Reading the interface of a minibinder against a DUF3846 domain-containing protein

The starting design is a 94-residue minibinder that lays its first strand alongside a strand of its target, a DUF3846 domain-containing protein. All structures and binding effects described here come from a structure prediction model, with no laboratory measurement behind them.

Target sequence, possibly one domain of the protein: MKATLLKVTGETVEISPVNGNCFTLKEAQSLVNGYVQVIDICPNKIMIMNEEGKFHFELNVEATRIALMNSAIFPDDYIAGDAIVCDDTMF

Starting design: QELKFNPSDERRELFLKAYEEVSKKEDLSKLSGLRKLANKYVDALKANGYPEVKARVIYKDPEAVLRRASSIPGRLAAIIDPDTIIVIEARKNQ

The two are predicted to dock like this:
């Protein structure tokens, strides 16, 4: 199963969980460099990001665009740091 | 001493009702169950005067999250287990 890592640099990287099916909490924490929070993007998709991203990292333009387009965050909110978009079964 | 952040009486009761209903059918150790609980609570809040609600599941020490939530207007936190918190930001229609 495949997921998308949206880097704060604007780079997008296709990734897969090490076990092939789902990210463990530790793996997700490593990918976003800290504690994890999860929001719903749409019925079958989630976004995984750093819980304290706004304190440590810069605005993630693409992650913020995706979240806003799907009404996953309030219009005055934003995503900071690297973020993962994947099927909701993958975490 | 534990710091406690509790919803108002109205919101606490709505969360507890959602928790009771969802926990009978879903595995709350999994994100899928936590999302169903969060969505049930979101629906209850929307029906009770909070038309704009966003929910998140946070995997972090709940006391730190509760402490931060108490300083943010409209943010509610509910502890599910030692390492997992559902956090809701709800805005009144005004």
């Amino acid at each position: 199963m495949k997921a998308t890592l949206l880097k704060v640099t604007g780079e997008t990287v296709e990734i897969s969980p090490v076990n092939g099916n789902c990210f463990t909490l530790k793996e997700a924490q490593s990918l976003v460099n800290g504690y994890v929070q999860v929001i719903d993007i749409c019925p079958n998709k989630i976004m995984i990001m750093n819980e304290e991203g706004k304190f440590h990292f810069e605005l993630n333009v693409e992650a913020t665009r995706i979240a806003l387009m799907n009404s996953a965050i309030f219009p005055d909110d934003y995503i900071a740091g690297d973020a993962i978009v994947c099927d909701d079964t993958m975490f | 001493q534990e710091l406690k952040f509790n919803p108002s009486d109205e919101r606490r009761e709505l969360f507890l009702k959602a928790y009771e209903e969802v926990s009978k059918k879903e595995d709350l150790s999994k994100l899928s169950g936590l999302r169903k609980l969060a969505n049930k609570y979101v629906d209850a809040l929307k029906a009770n005067g909070y038309p704009e609600v966003k929910a998140r599941v946070i995997y972090k020490d709940p006391e730190a999250v509760l402490r931060r939530a108490s300083s943010i207007p409209g943010r509610l936190a509910a502890i599910i287990d030692p390492d997992t918190i559902i956090v809701i930001e709800a805005r009144k229609n005004q």

Binder V57 and Y59 form backbone hydrogen bonds with target V38 and V36. Around this pairing, the binder's second helix meets a hydrophobic patch bordered by target D40 and D88, its third helix faces target E51 and E52, and its third strand lies against target F74. Each design below is compared with its parent, the best design up to that point.

What happens with R35N, in the binder's second helix? Predicted binding is weaker. Arginine forms salt bridges with target D40 and D88 and rests against I46, whereas asparagine offers only a hydrogen bond to D40. The short, neutral amide probably lacks the reach and charge that these acids favor.

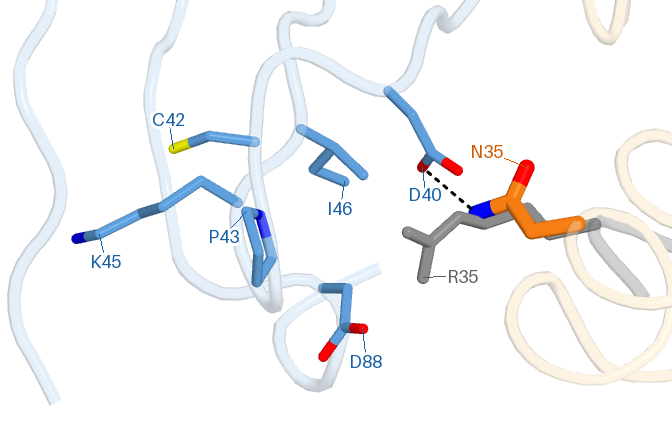
R35N near target D40, I46 and D88, with the old side chain in gray, the new one in orange and target residues in blue. Here and below, any dashes link polar atoms that lie close in one sampled model; the text goes by what most predictions agree on, which may be fewer bonds.

How does L31E fare, a turn away on the same helix? The calculation strongly disfavors it. Leucine sits against target V38 and F91, while glutamate cannot be placed reliably, so its contacts are unknown. A likely cause is the cost of pressing a charge against a nonpolar surface.

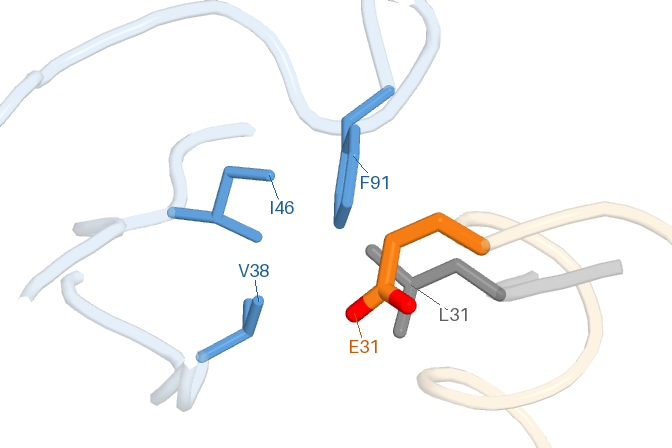
L31E with target V38, I46 and F91.

Does R91K, in the binder's third strand, make a difference? It weakens predicted binding. Lysine, like arginine, touches target F74 and forms a salt bridge with D76, so the contacts do not explain the loss. Arginine's flat guanidinium group may simply suit the aromatic ring better.

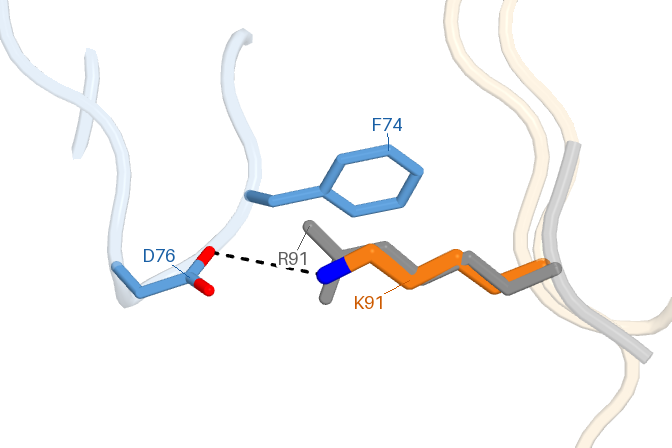
R91K beside target F74 and D76.

What about R56A, in the binder's pairing strand? Predicted binding is stronger, and this design becomes the parent. Arginine hydrogen bonds to target Q37, leans on I39 and pairs with D77; alanine keeps only the packing against Q37. However, binder I58 now reaches target Q37, and binder Y59 settles against target V36. Removing the bulky side chain may let the strands fit together more closely.

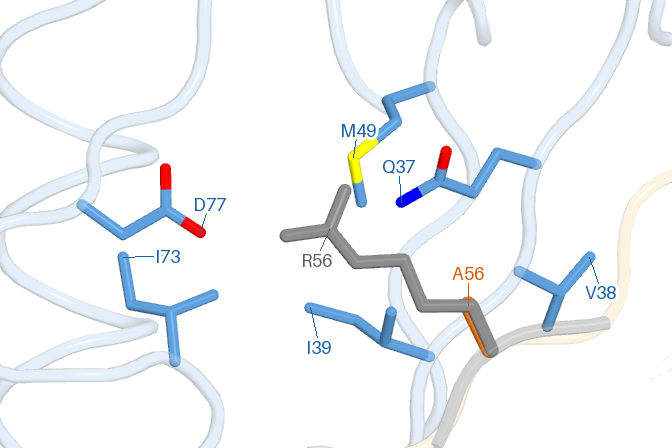
R56A with target Q37, I39 and D77.

How does the calculation treat Y41V, in the binder's second helix? It favors the substitution, which is carried forward. Neither residue holds a lasting contact with the target. Elsewhere, binder R68 gains packing against target F55, and binder Y59 loses its packing against target V36. The benefit seems indirect, perhaps arising from a shift within the binder.

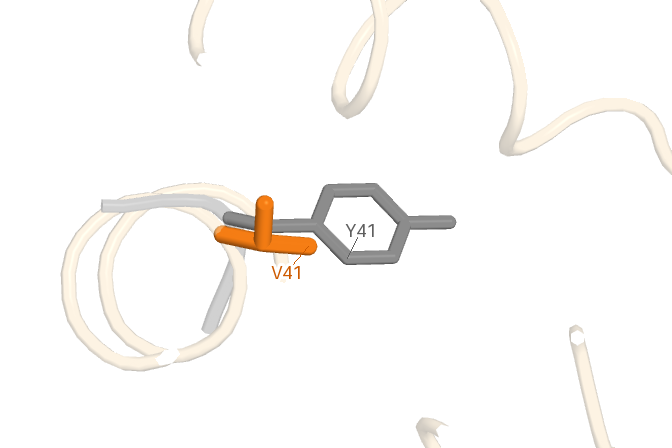
Y41V, with no target residue near enough to draw.

What does I58M do in the pairing strand? Predicted binding becomes much weaker. Isoleucine lies against target Q37 and E51, while methionine retains only Q37. Isoleucine branches next to the backbone, a shape that suits strands, and flexible methionine may hold this position less firmly.

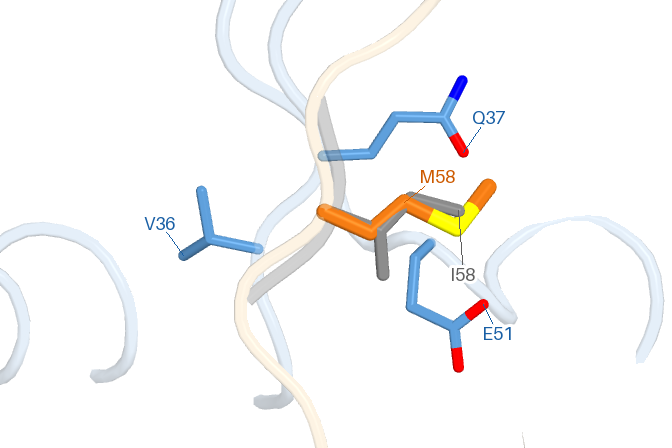
I58M with target V36, Q37 and E51.

And I58R, which puts a positive charge there? It is disfavored by the calculation. Arginine still touches target Q37 and E51 and adds a hydrogen bond to Q37, but forms no salt bridge with E51. Binder R68 also loses its contact with target F55, suggesting that the longer side chain disturbs its surroundings.

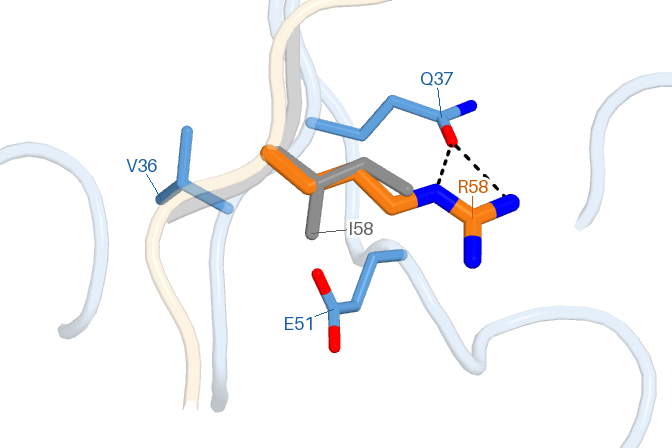
I58R beside target V36, Q37 and E51.

Where does I58K land? Predicted binding is again weaker than the parent's. Lysine keeps isoleucine's partners and hydrogen bonds to target Q37. Meanwhile binder A56 leaves Q37, and binder R68 loses its salt bridge to target E51 and its packing against target F55. The new bond apparently cannot repay those losses.

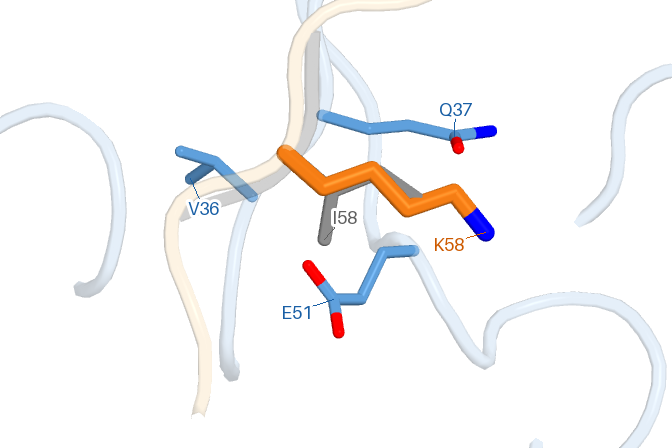
I58K near target V36, Q37 and E51.

What follows from R67E, a charge reversal in the binder's third helix? The calculation favors it, making this design the new parent. Neither side chain steadily touches the target, so contacts offer no explanation. One possibility is a better charge balance beside binder R68.

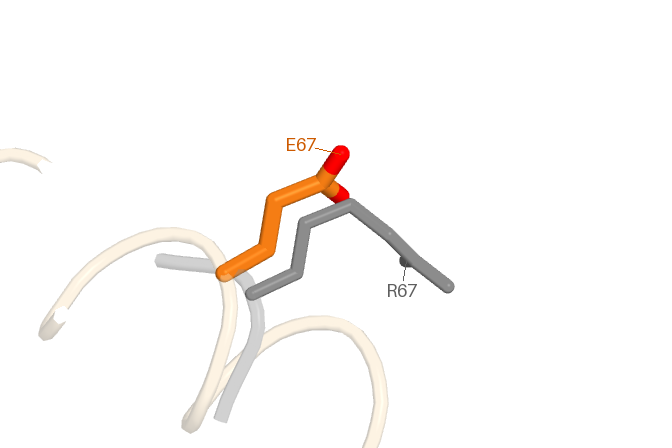
R67E, with no target residue within drawing range.

How much does V65L matter, in that same helix? Predicted binding is far weaker. Valine and leucine each only graze target E51, but with leucine, binder R68 comes away from target F55. The larger residue may alter how the helix sits, although the visible change is small for such a loss.

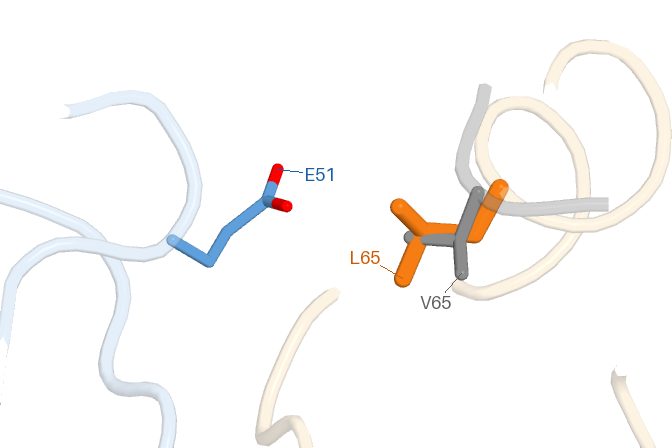
V65L with target E51.

What if the binder's second helix takes L31M? The calculation disfavors it. Methionine covers target V38 and F91 as leucine does, and binder R35 gains contacts with target D40 and P43. Yet packing is lost between binder K60 and target E51, and between binder R68 and target F55. Taken with L31E, this suggests that the patch prefers both nonpolar character and leucine's shape.

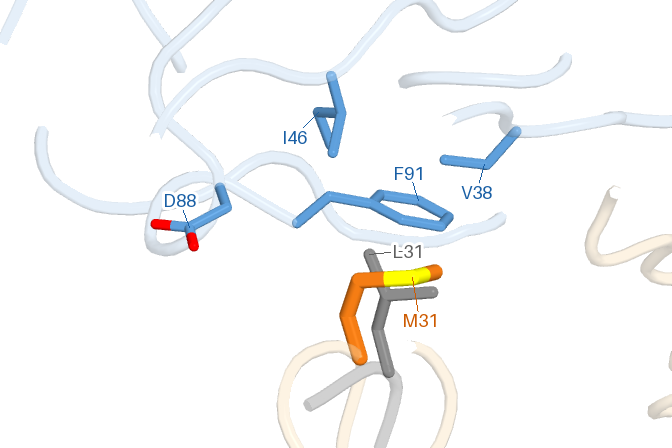
L31M among target V38, I46, D88 and F91.

How does E89W play out in the binder's third strand? It is strongly disfavored by the calculation. Tryptophan rests on target F74, as glutamate already does, and gains no new partner, while binder N39 loses a hydrogen bond to target D40. The large ring may shift the binder, though the contacts explain the size of the effect poorly.

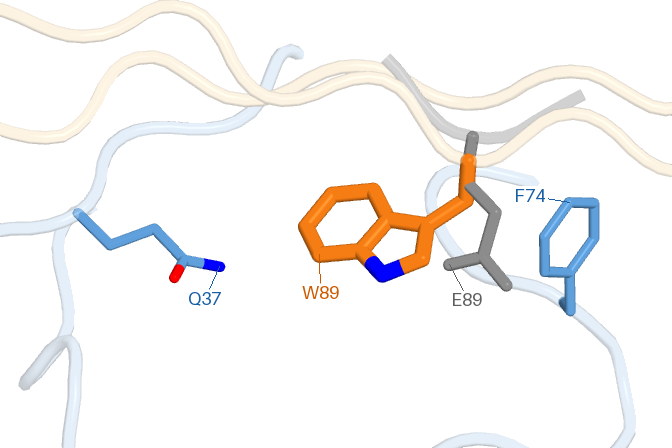
E89W near target Q37 and F74.

What comes of I58L, which swaps isoleucine for its isomer? Much weaker predicted binding results. Leucine keeps target Q37 and E51 as partners, but binder R68 loses target F55. Since methionine, arginine and lysine also fall short here, branching next to the backbone seems to count for more than hydrophobicity alone.

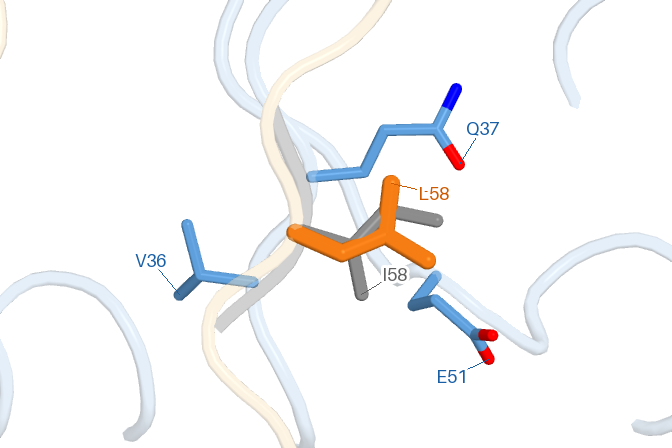
I58L alongside target V36, Q37 and E51.

Does P7K, in a loop near the binder's N terminus, change anything? Predicted binding is stronger, and the substitution joins the parent. Neither proline nor lysine keeps in contact with the target, leaving the gain unexplained at the interface. Added loop freedom or a distant attraction to the acidic target could contribute.

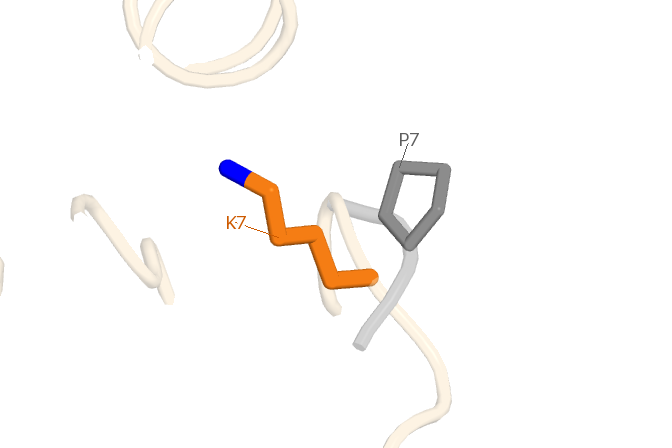
P7K, with no target residue close enough to show.

What is the effect of V65H, in the binder's third helix? The calculation disfavors it by a wide margin. Histidine hydrogen bonds to target E51, which valine only brushes, but binder R68 loses its salt bridge to E51 and its contact with target F55. As with leucine, a residue larger than valine appears to unsettle this helix.

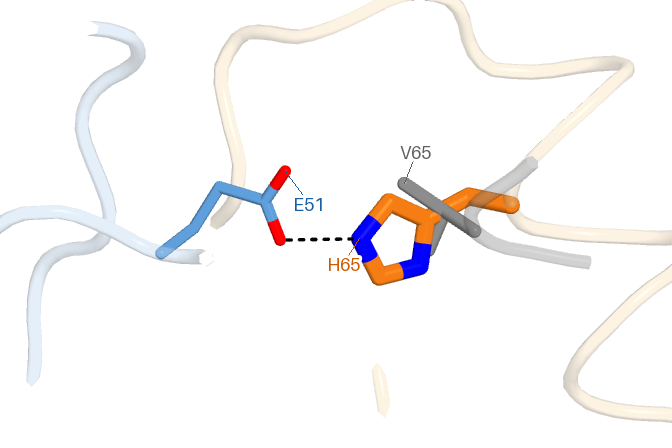
V65H beside target E51.

How does the pairing strand respond to V57Y? Predicted binding is weaker. Tyrosine preserves valine's backbone hydrogen bond with target V38, adds packing against V38 and D40, and hydrogen bonds to D40. Binder L31 and R35 gain contacts too, so the contacts do not account for the result. Accommodating the ring may strain the binder.

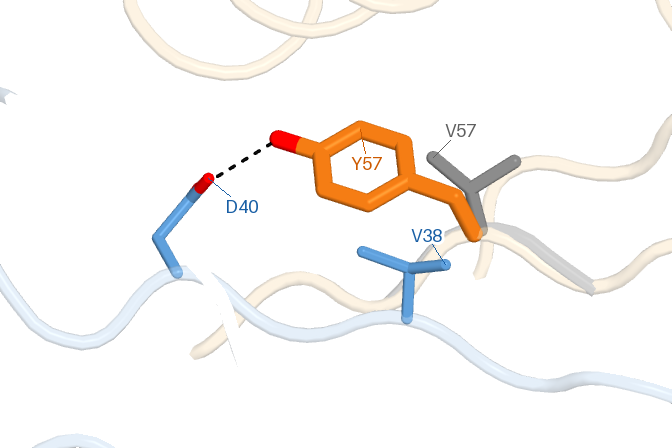
V57Y with target V38 and D40.

What about K54V, earlier in that strand? Predicted binding is essentially unchanged, and the parent stays. Valine gives up lysine's hydrogen bond to the backbone of target S71 but still lies against A72, I73 and F74. Packing against this target loop is probably the position's main contribution.

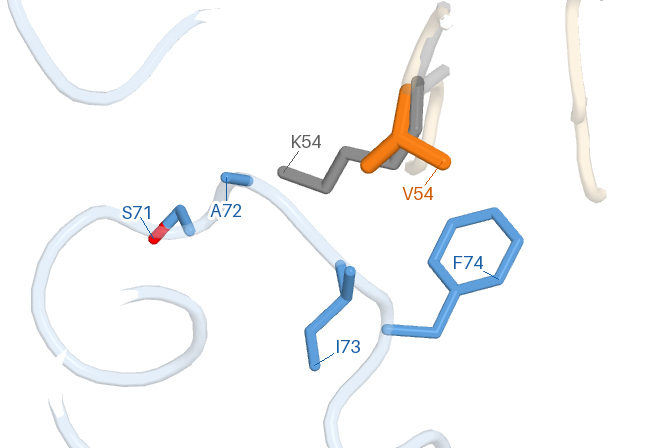
K54V by target S71, A72, I73 and F74.

How does R35K compare with the parent? The calculation rates them about level, so arginine is retained. Lysine keeps the salt bridges to target D40 and D88, and its packing moves to D40, while binder L31 picks up target I46. Set beside R35N, this suggests that a long, positive side chain is what matters.

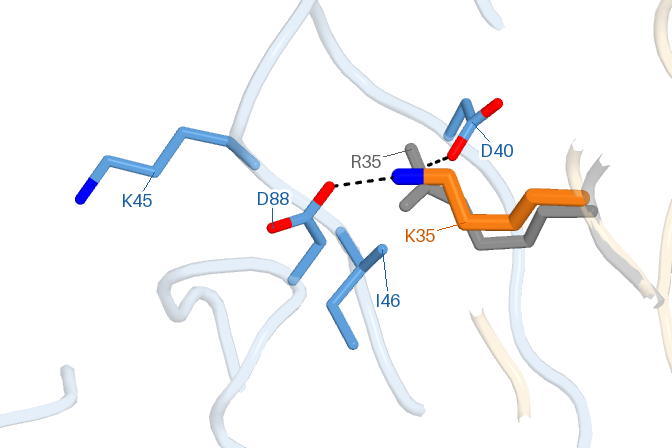
R35K among target D40, K45, I46 and D88.

What does V57P bring to the pairing strand? Predicted binding is much weaker. Backbone hydrogen bonding with target V38 persists, and binder R68 gains a salt bridge to target E52, so the contacts do not reveal the cause. Proline lacks an amide hydrogen and restricts the backbone; like tyrosine, it may fit this strand less well than valine.

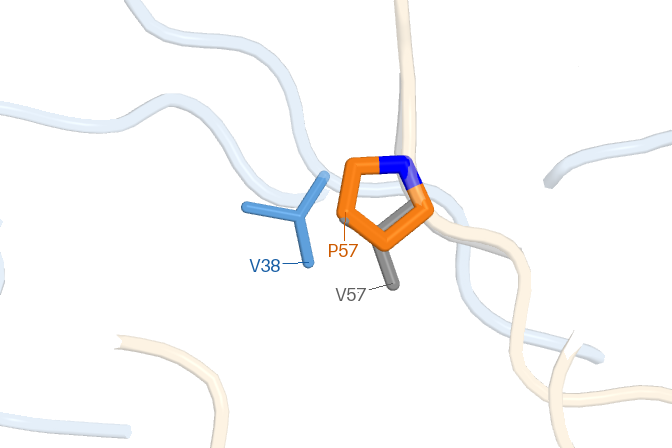
V57P next to target V38.

The best design overall carries P7K/Y41V/R56A/R67E. Its predicted binding is far stronger than that of the starting design, and its interface is modelled with confidence.

Final design: QELKFNKSDERRELFLKAYEEVSKKEDLSKLSGLRKLANKVVDALKANGYPEVKAAVIYKDPEAVLERASSIPGRLAAIIDPDTIIVIEARKNQ

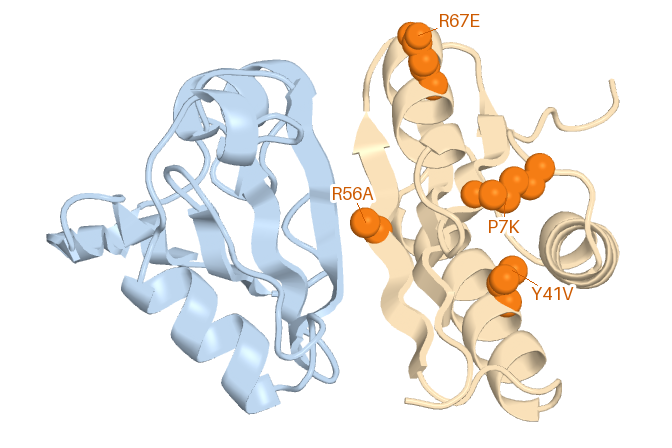
The whole final complex, with the target in pale blue, the binder in pale orange and side chains that differ from the start as orange spheres.

What, then, does this target want from a binder? The predictions favor a strand paired with target V36 and V38, carrying a small alanine at binder position 56, valine at 57 and isoleucine at 58. They favor leucine at binder 31 against target V38 and F91, arginine or lysine at binder 35 for target D40 and D88, and arginine at binder 91 for target F74 and D76. Lysine or valine serves at binder 54. Binder Y59 against target L25 and F91, and binder K60 and R68 around target E51, complete the main contacts, though none of these is varied here. Away from the interface, the calculation prefers binder K7, V41 and E67, for uncertain reasons.

The predictions argue against an acid at binder 31, a short neutral residue at 35, proline or tyrosine at 57, any tested replacement at 58, added bulk at 65 and tryptophan at 89. Extra hydrogen bonds at binder 57, 58 and 65 all accompany weaker predicted binding, so a side chain's fit with its neighbors appears to matter more than the new contacts it can reach.